Minibinder variants against a Bacillota arginine repressor

The target was the arginine repressor of a Bacillota bacterium, a DNA-binding protein that regulates arginine metabolism.

Target sequence: MKAKRHAKILELIESYAIDTQEELQNRLQECGFKVTQATVSRDIKELRLIKTQSPDGRYHYAVNAKEGTVDMSLKFHTIFTESVIKVDCAGHMVVVKCYTGLANAACAALDSIHWNGVVGTLAGDDTIFILMRNSENAEEFVAQLSQLLEK

Starting binder, 82 residues: RSLFELFFRGYLEALREFVDEQLARRYATEAGVYMMFRGPDGYDEYLREIRRQAEENFADDPATAERVFRLAERKVEELMRQ

This is the structural model for those sequences.
């Protein structure tokens, strides 16, 4: 069905740097979809895929991230920098210290974005606890969040 | 420079003239989260949302709500020129 095919296309272009319709068609066929080049061309237009340039100069298909995910990340960054004092971790737990009364708002903003490795969050008055799947995820997340505070 | 950031910062700067820093940050952050999820589109929608936030934050003092809103509008215009 079209919905399953569209979901697979989005997965494939995230996983591989695909720069031709023929390559996309071939990968879809490898996944069991019987598609013509005309169908792939129509899917590209319907999904509003664009070709974008990687740092190495090669082009590949990508989702046009107009105001969706990028816009929420910028809004999150703005809110986070005004609500949070510092971030640290111990083991699997990331601790976010906020100005008094702002932990719930900061946590709501954080929850609006998908973060790899987050198991759950709990907000108090001035503190957010974020449980990570492992300590490496926790250290990586602290580094990521700390960068937001520096800028 | 996104409209979200301009209105968030404009409101925060305006609030600082009327309440202490702790309360200004709280009001501005709550407004920011609200606008983040409501998704105003365009200058006029953002302006209406900031007015509504000021009216809620200063529900018992409509004169202050209006003064905060007017100052926020001016701060947004100043930030746009930077």
């Amino acid at each position: 069905m079209k919905a399953k095919r569209h979901a697979k296309i989005l997965e494939l272009i995230e996983s591989y740097a695909i720069d031709t319709q023929e390559e996309l068609q071939n990968r879809l066929q490898e996944c069991g979809f019987k598609v013509t080049q005309a169908t792939v061309s129509r899917d590209i237009k319907e999904l509003r895929l664009i070709k974008t340039q990687s740092p190495d100069g090669r082009y590949h298909y990508a989702v046009n991230a107009k105001e969706g995910t990028v816009d929420m990340s910028l809004k999150f960054h703005t809110i986070f920098t005004e609500s949070v004092i510092k971030v640290d971790c111990a083991g699997h737990m990331v601790v976010v210290k906020c100005y008094t009364g702002l932990a719930n708002a900061a946590c709501a903003a954080l929850d609006s974005i998908h973060w790899n490795g987050v198991v759950g969050t709990l907000a108090g008055d001035d503190t957010i606890f974020i449980l990570m799947r492992n300590s490496e995820n926790a250290e990586e997340f602290v580094a990521q969040l700390s960068q937001l505070l520096e800028k | 420079r996104s409209l979200f950031e301009l209105f968030f910062r404009g409101y925060l700067e305006a609030l600082r003239e009327f309440v202490d820093e702790q309360l200004a940050r709280r009001y501005a952050t709550e407004a920011g989260v609200y606008m983040m999820f409501r998704g105003p589109d365009g200058y006029d929608e953002y302006l209406r949302e900031i007015r509504r936030q000021a009216e809620e934050n200063f529900a018992d003092d409509p004169a202050t709500a209006e003064r905060v809103f007017r100052l926020a509008e001016r701060k947004v215009e100043e930030l746009m020129r930077q």

The site on the target was mostly helical. One stretch supplied M72, K75, F76, T78, I79, T81, E82 and S83, and another supplied L102, A105, A108, A109 and S112, with Y99, T100, G101 and I113 in the adjoining loops. The binder faced this surface with its first two helices. Nothing was measured at the bench, and every structure and outcome below came from computational prediction. Each mutant was made from the current lead, meaning the best design up to that point, and was compared with it.

1. F37Q+D44E. Binder F37, in helix 2, rested against target A108 and S112, while D44, in helix 3, had no steady contact with the target. The mutant scored above the starting design and became the current lead. Q37 only brushed A108 and S112, and E44 stayed off the interface. Elsewhere, binder M36 gained contact with target I113, and binder L12 lost contact with target E82. A polar side chain may have suited this spot better than an aromatic ring, but neither replacement was tried alone, so neither could be given the credit.

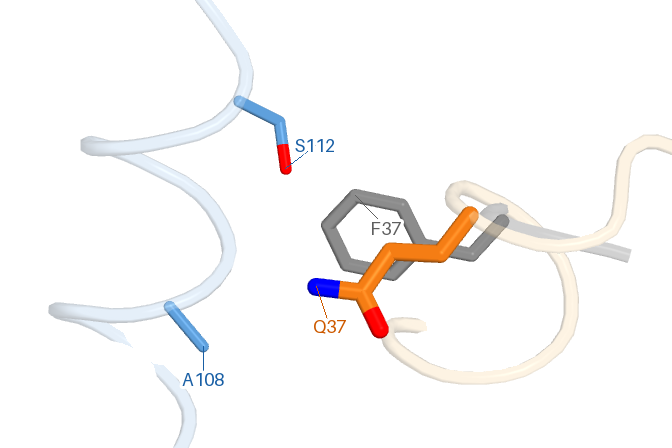
F37Q with target A108 and S112, showing the old side chain in gray, the new one in orange and the target's residues in blue. Only one of the repeated predictions is pictured each time, with dashes for its possible hydrogen bonds; only those that persist from model to model count as bonds in the text.

2. L6I. Binder L6, in helix 1, made no lasting contact with the target. The mutant scored about level with the current lead and was not kept. I6 did not engage the target either, so exchanging similar hydrophobic side chains here probably mattered little.

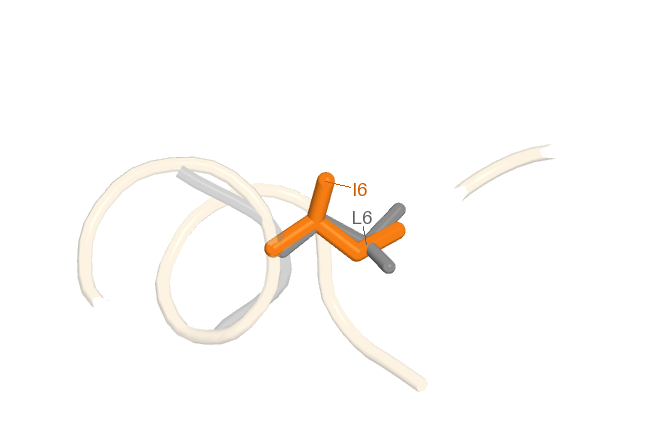
L6I, with no target residue close enough to be drawn.

3. P40I. Binder P40 lay in the loop after helix 2, without a steady partner on the target. The replacement was predicted to boost binding and was carried forward. I40 grazed target K75, and binder L12 regained its contact with target E82. So light a touch hardly explained the gain, and removing proline's backbone constraint may have let the helices settle better against the site.

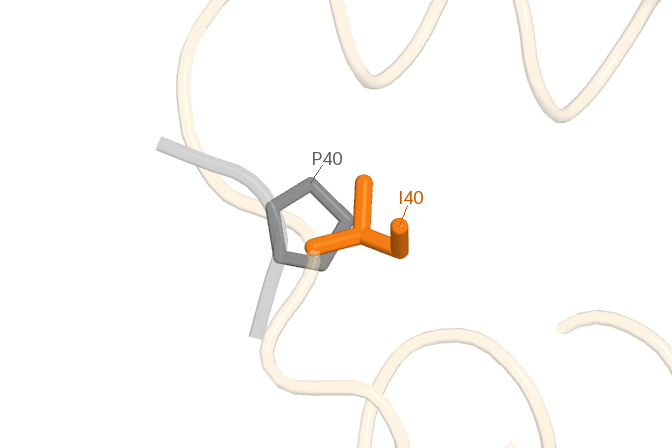
The P40I replacement in the binder.

4. E5K. Binder E5, in helix 1, made only glancing contact with target T78. This mutant scored far below the current lead. It could not be placed on the target reliably, so its contacts were unknown. The charge reversal may have been unfavorable near target K75 or within the binder's own helix, but this remained conjecture.

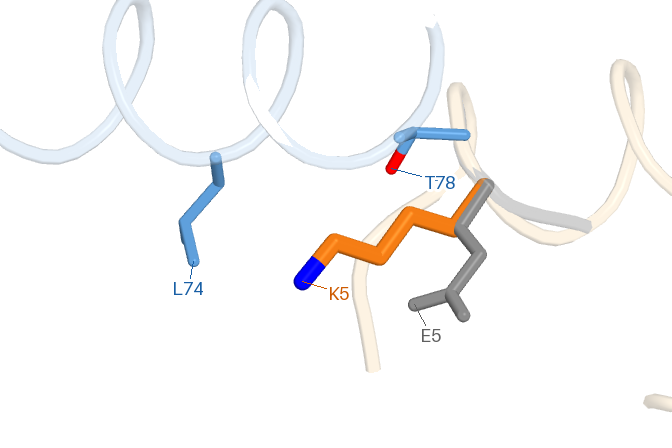
E5K, overlaid on the earlier design's pose, with target L74 and T78.

5. M36F. Binder M36, in helix 2, reached among target M72, K75, F76, I79, A109 and I113. Phenylalanine was predicted to diminish binding. F36 kept all of those partners and added target S112, but binder L12 lost contact with target E82. The rigid ring may have fitted this largely hydrophobic pocket only by shifting the binder, whereas methionine could bend to its shape.

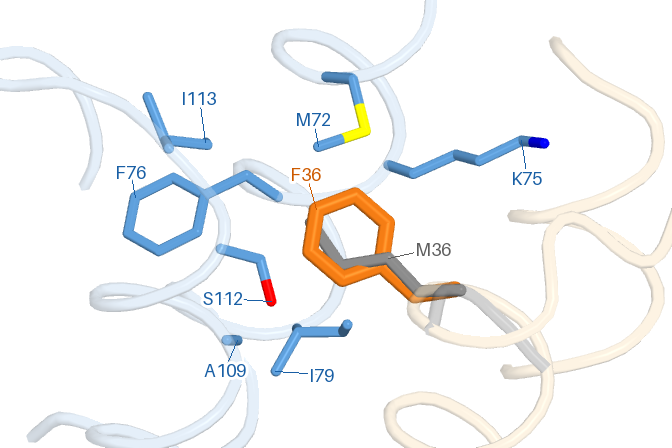
M36F with target M72, K75, F76, I79, A109, S112 and I113.

6. E5L. The binder glutamate that skimmed target T78 was exchanged for leucine. The mutant scored far below the current lead, even though L5 sat more firmly against T78. The contacts did not explain the drop. Together with E5K, it suggested that losing the negative charge was costly in itself.

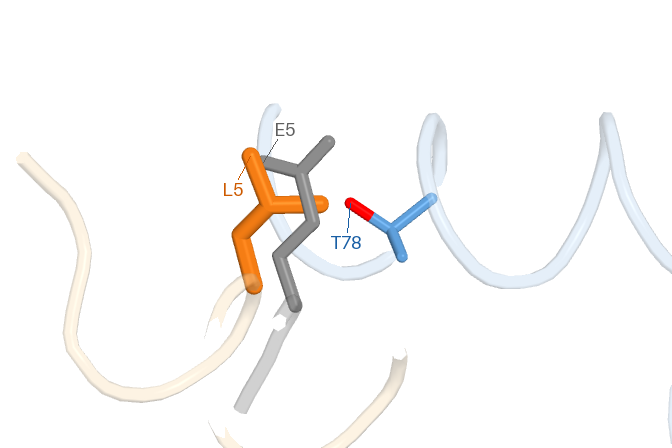
E5L with target T78.

7. L12V. Binder L12, in helix 1, leaned on target E82. The replacement was predicted to diminish binding. V12 had no consistent contact with the target, probably because it was too short to reach E82. Valine's lower preference for helices may have added to the cost.

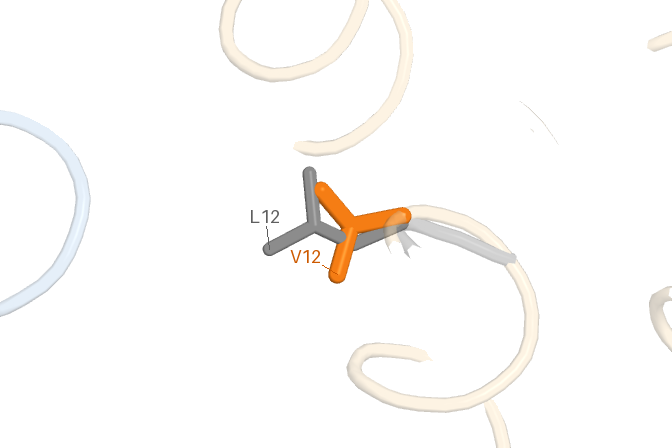
L12V, with the earlier binder overlaid on the new pose and no target residue near enough to be drawn.

8. M36I. Binder M36 bridged the two stretches of the site, touching target M72, K75, F76 and I79 on one side and A109 and I113 on the other. With isoleucine there, the design scored below the current lead. I36 retained only M72 and K75, and binder V33 lost contact with target I79. The shorter, branched side chain apparently could not reach across the pocket. Read alongside M36F, this suggested that length and flexibility mattered as well as hydrophobicity.

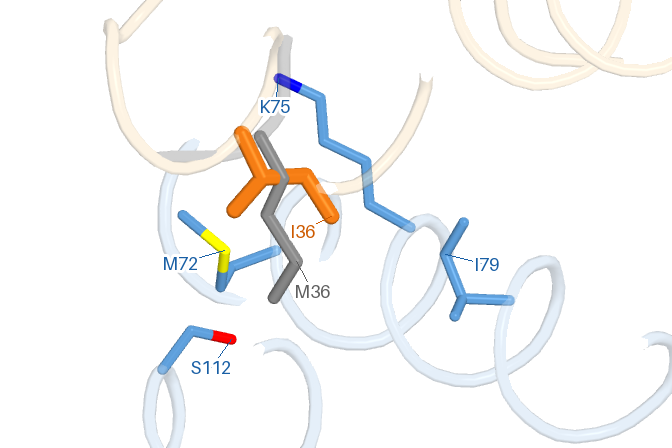
M36I with target M72, K75, I79 and S112, the earlier binder overlaid on the new pose.

9. R9A. Binder R9, in helix 1, formed a salt bridge with target E82. Alanine was predicted to diminish binding. A9 no longer reached the target, and the likeliest cause of the decline was the loss of a positive partner for the E82 carboxylate.

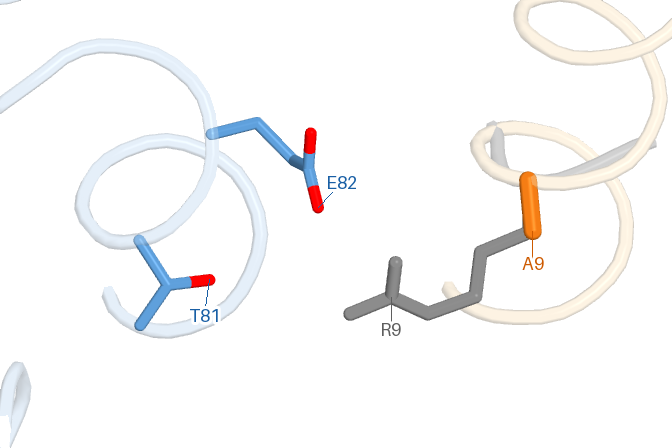
R9A with target T81 and E82.

10. E5F. An aromatic ring took the place of binder E5, which lightly touched target T78. The mutant scored below the current lead, though by less than E5K or E5L had. F5 made the same faint contact with T78. The result again fitted a preference for an acidic residue, but the contacts did not show why phenylalanine cost less than leucine.

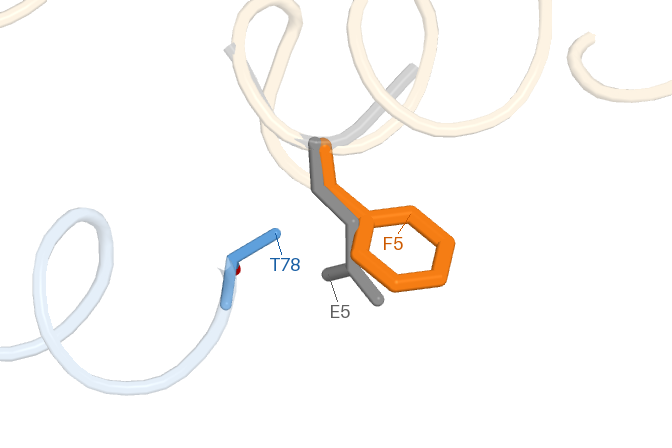
E5F with target T78.

11. T29V. Binder T29, in helix 2, sat loosely among target I79, E82, S83, L102 and A105. The mutant scored above the current lead and took its place. V29 settled against target E82 and L102, and binder R25 also gained contact with L102. Valine has nearly the shape of threonine, with a methyl group in place of the hydroxyl, and that probably suited L102 and the aliphatic part of E82 better.

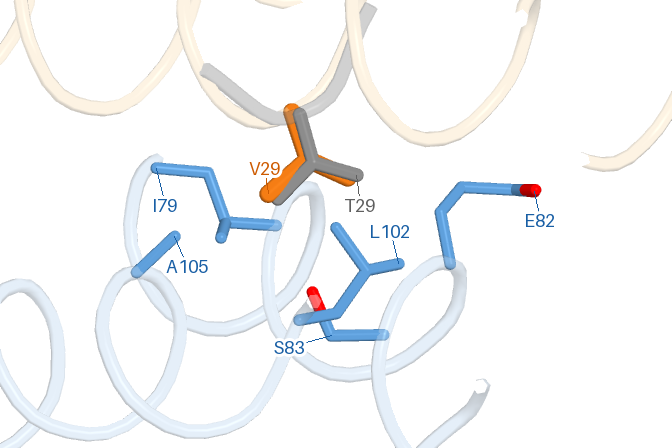
T29V with target I79, E82, S83, L102 and A105.

12. L12E. Binder L12 lay against target E82 in the current lead. Glutamate at this position was predicted to diminish binding. E12 put a negative charge close to that of E82, and binder V29 lost its contact with the same residue. Repulsion between the carboxylates was the likely reason.

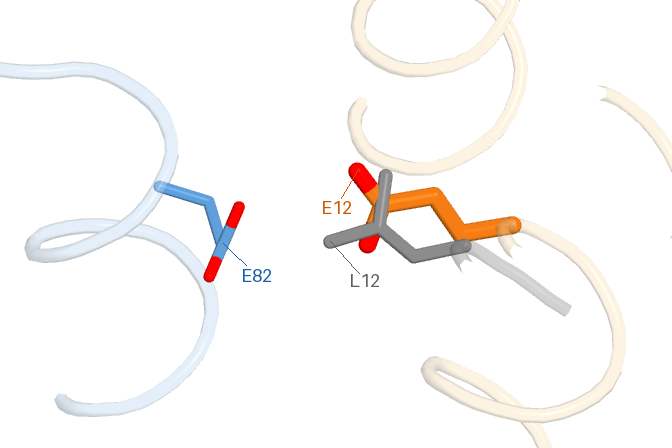
L12E with target E82.

13. V33Y. Binder V33, in helix 2, nestled against target I79 and A105. The mutant scored far below the current lead. Y33 gave up both partners and lay against target A108 and A109 instead. The space beside I79 and A105 was probably too small for a tyrosine ring, and the new contacts apparently did not make up for the snug fit of valine.

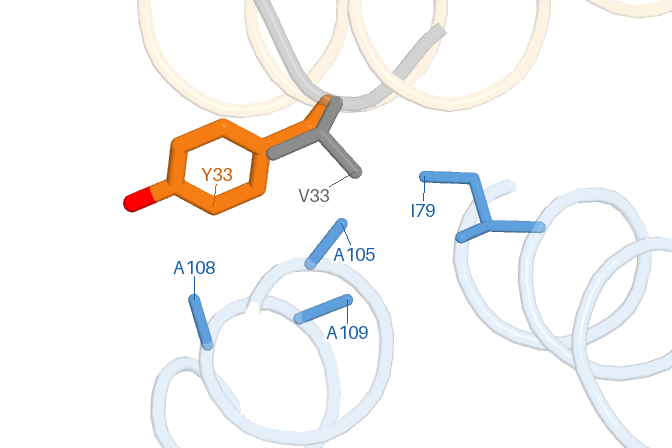
V33Y with target I79, A105, A108 and A109.

14. Q37R. Binder Q37, carried forward from the first mutant, brushed target A108 and S112. Predicted binding was essentially unchanged, and the current lead kept its glutamine. R37 made fuller contact with A108 to no evident benefit, which suggested that either long polar side chain was tolerated here.

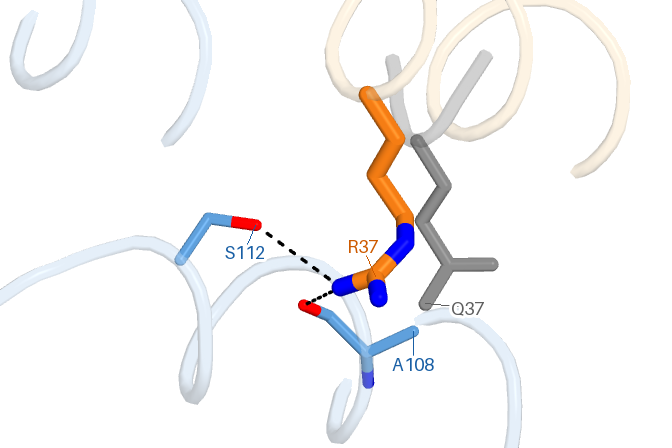
Q37R with target A108 and S112.

15. R25H. Binder R25, in helix 2, formed a salt bridge with target E82, hydrogen-bonded to its backbone, and lay along target E82, Y99 and L102. The replacement was predicted to diminish binding sharply. H25 still touched E82 and hydrogen-bonded to it, but the salt bridge and the contacts with Y99 and L102 were gone. Binder R9 also sat less closely against E82. Histidine, shorter and mostly neutral, probably lacked both the reach and the charge that this position needed.

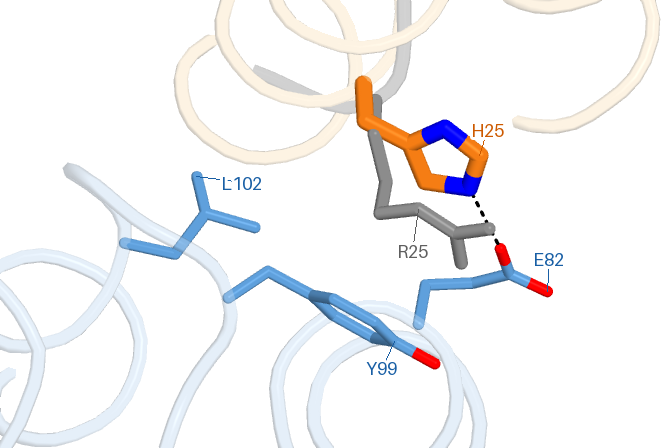
R25H with target E82, Y99 and L102.

16. E5D. Binder E5, in marginal contact with target T78, was shortened by one methylene group. The mutant scored on a par with the current lead and was not adopted. D5 formed a hydrogen bond with T78. Of the replacements at this position, only aspartate kept the negative charge and only aspartate was tolerated, which supported the inference that charge mattered more here than contact with T78.

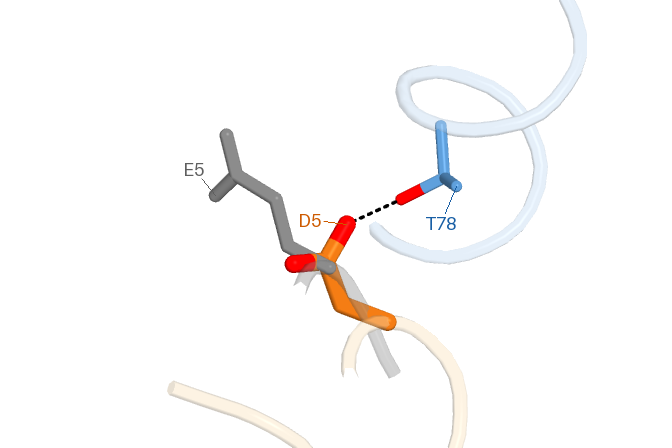
E5D with target T78.

17. F8E. Binder F8, in helix 1, lay across target T78 and E82. The mutant scored below the current lead. E8 kept the contact with T78 but brought a like charge near E82. Binder R9 lost its close packing against E82, and binder M36 lost contact with target I79 and I113. Repulsion and the missing ring may together have loosened the interface well beyond the replaced residue.

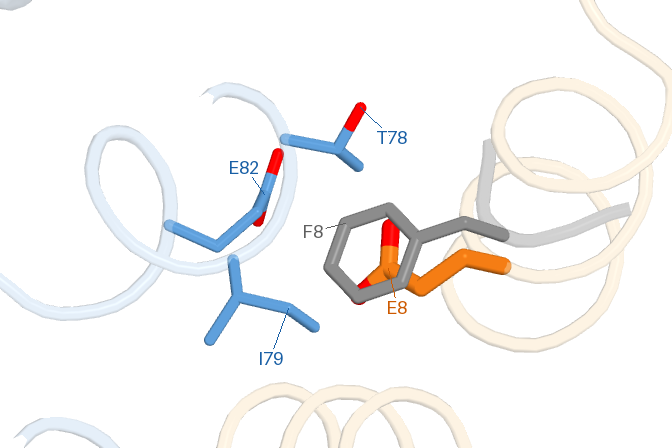
F8E with target T78, I79 and E82.

The best design overall was mutant 11, which carried T29V+F37Q+P40I+D44E and scored far above the starting design. Its interface was predicted with confidence.

Final binder: RSLFELFFRGYLEALREFVDEQLARRYAVEAGVYMMQRGIDGYEEYLREIRRQAEENFADDPATAERVFRLAERKVEELMRQ

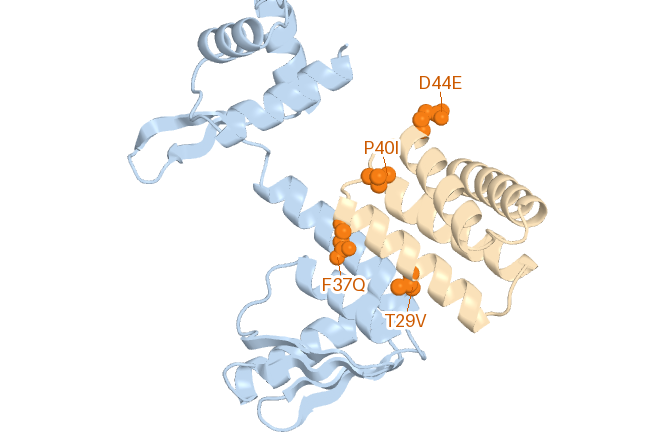
The whole final complex, with the target in pale blue, the binder in pale orange and the side chains that differ from the start as orange spheres.

Taken together, the predictions favored a binder that surrounded target E82 with positive and nonpolar side chains. Arginines at binder positions 9 and 25 supplied the salt bridges, with R25 also reaching target Y99 and L102, while binder F8, L12 and V29 supplied the nonpolar surface. Along the hydrophobic part of the site, they favored a compact valine at binder position 33 and a long, flexible methionine at 36. Binder F4, against target K75, T78 and I79, and binder R26, against target L102, also belonged to the interface but were never varied. At its margins, the preference was for an acidic residue at binder position 5 and isoleucine over proline at 40, with glutamine and arginine about equal at 37. The predictions argued against negative charge at binder positions 8 and 12, shorter side chains at 9, 12 and 25, a bulky ring at 33, a rigid or branched residue at 36, and loss of the acid at 5.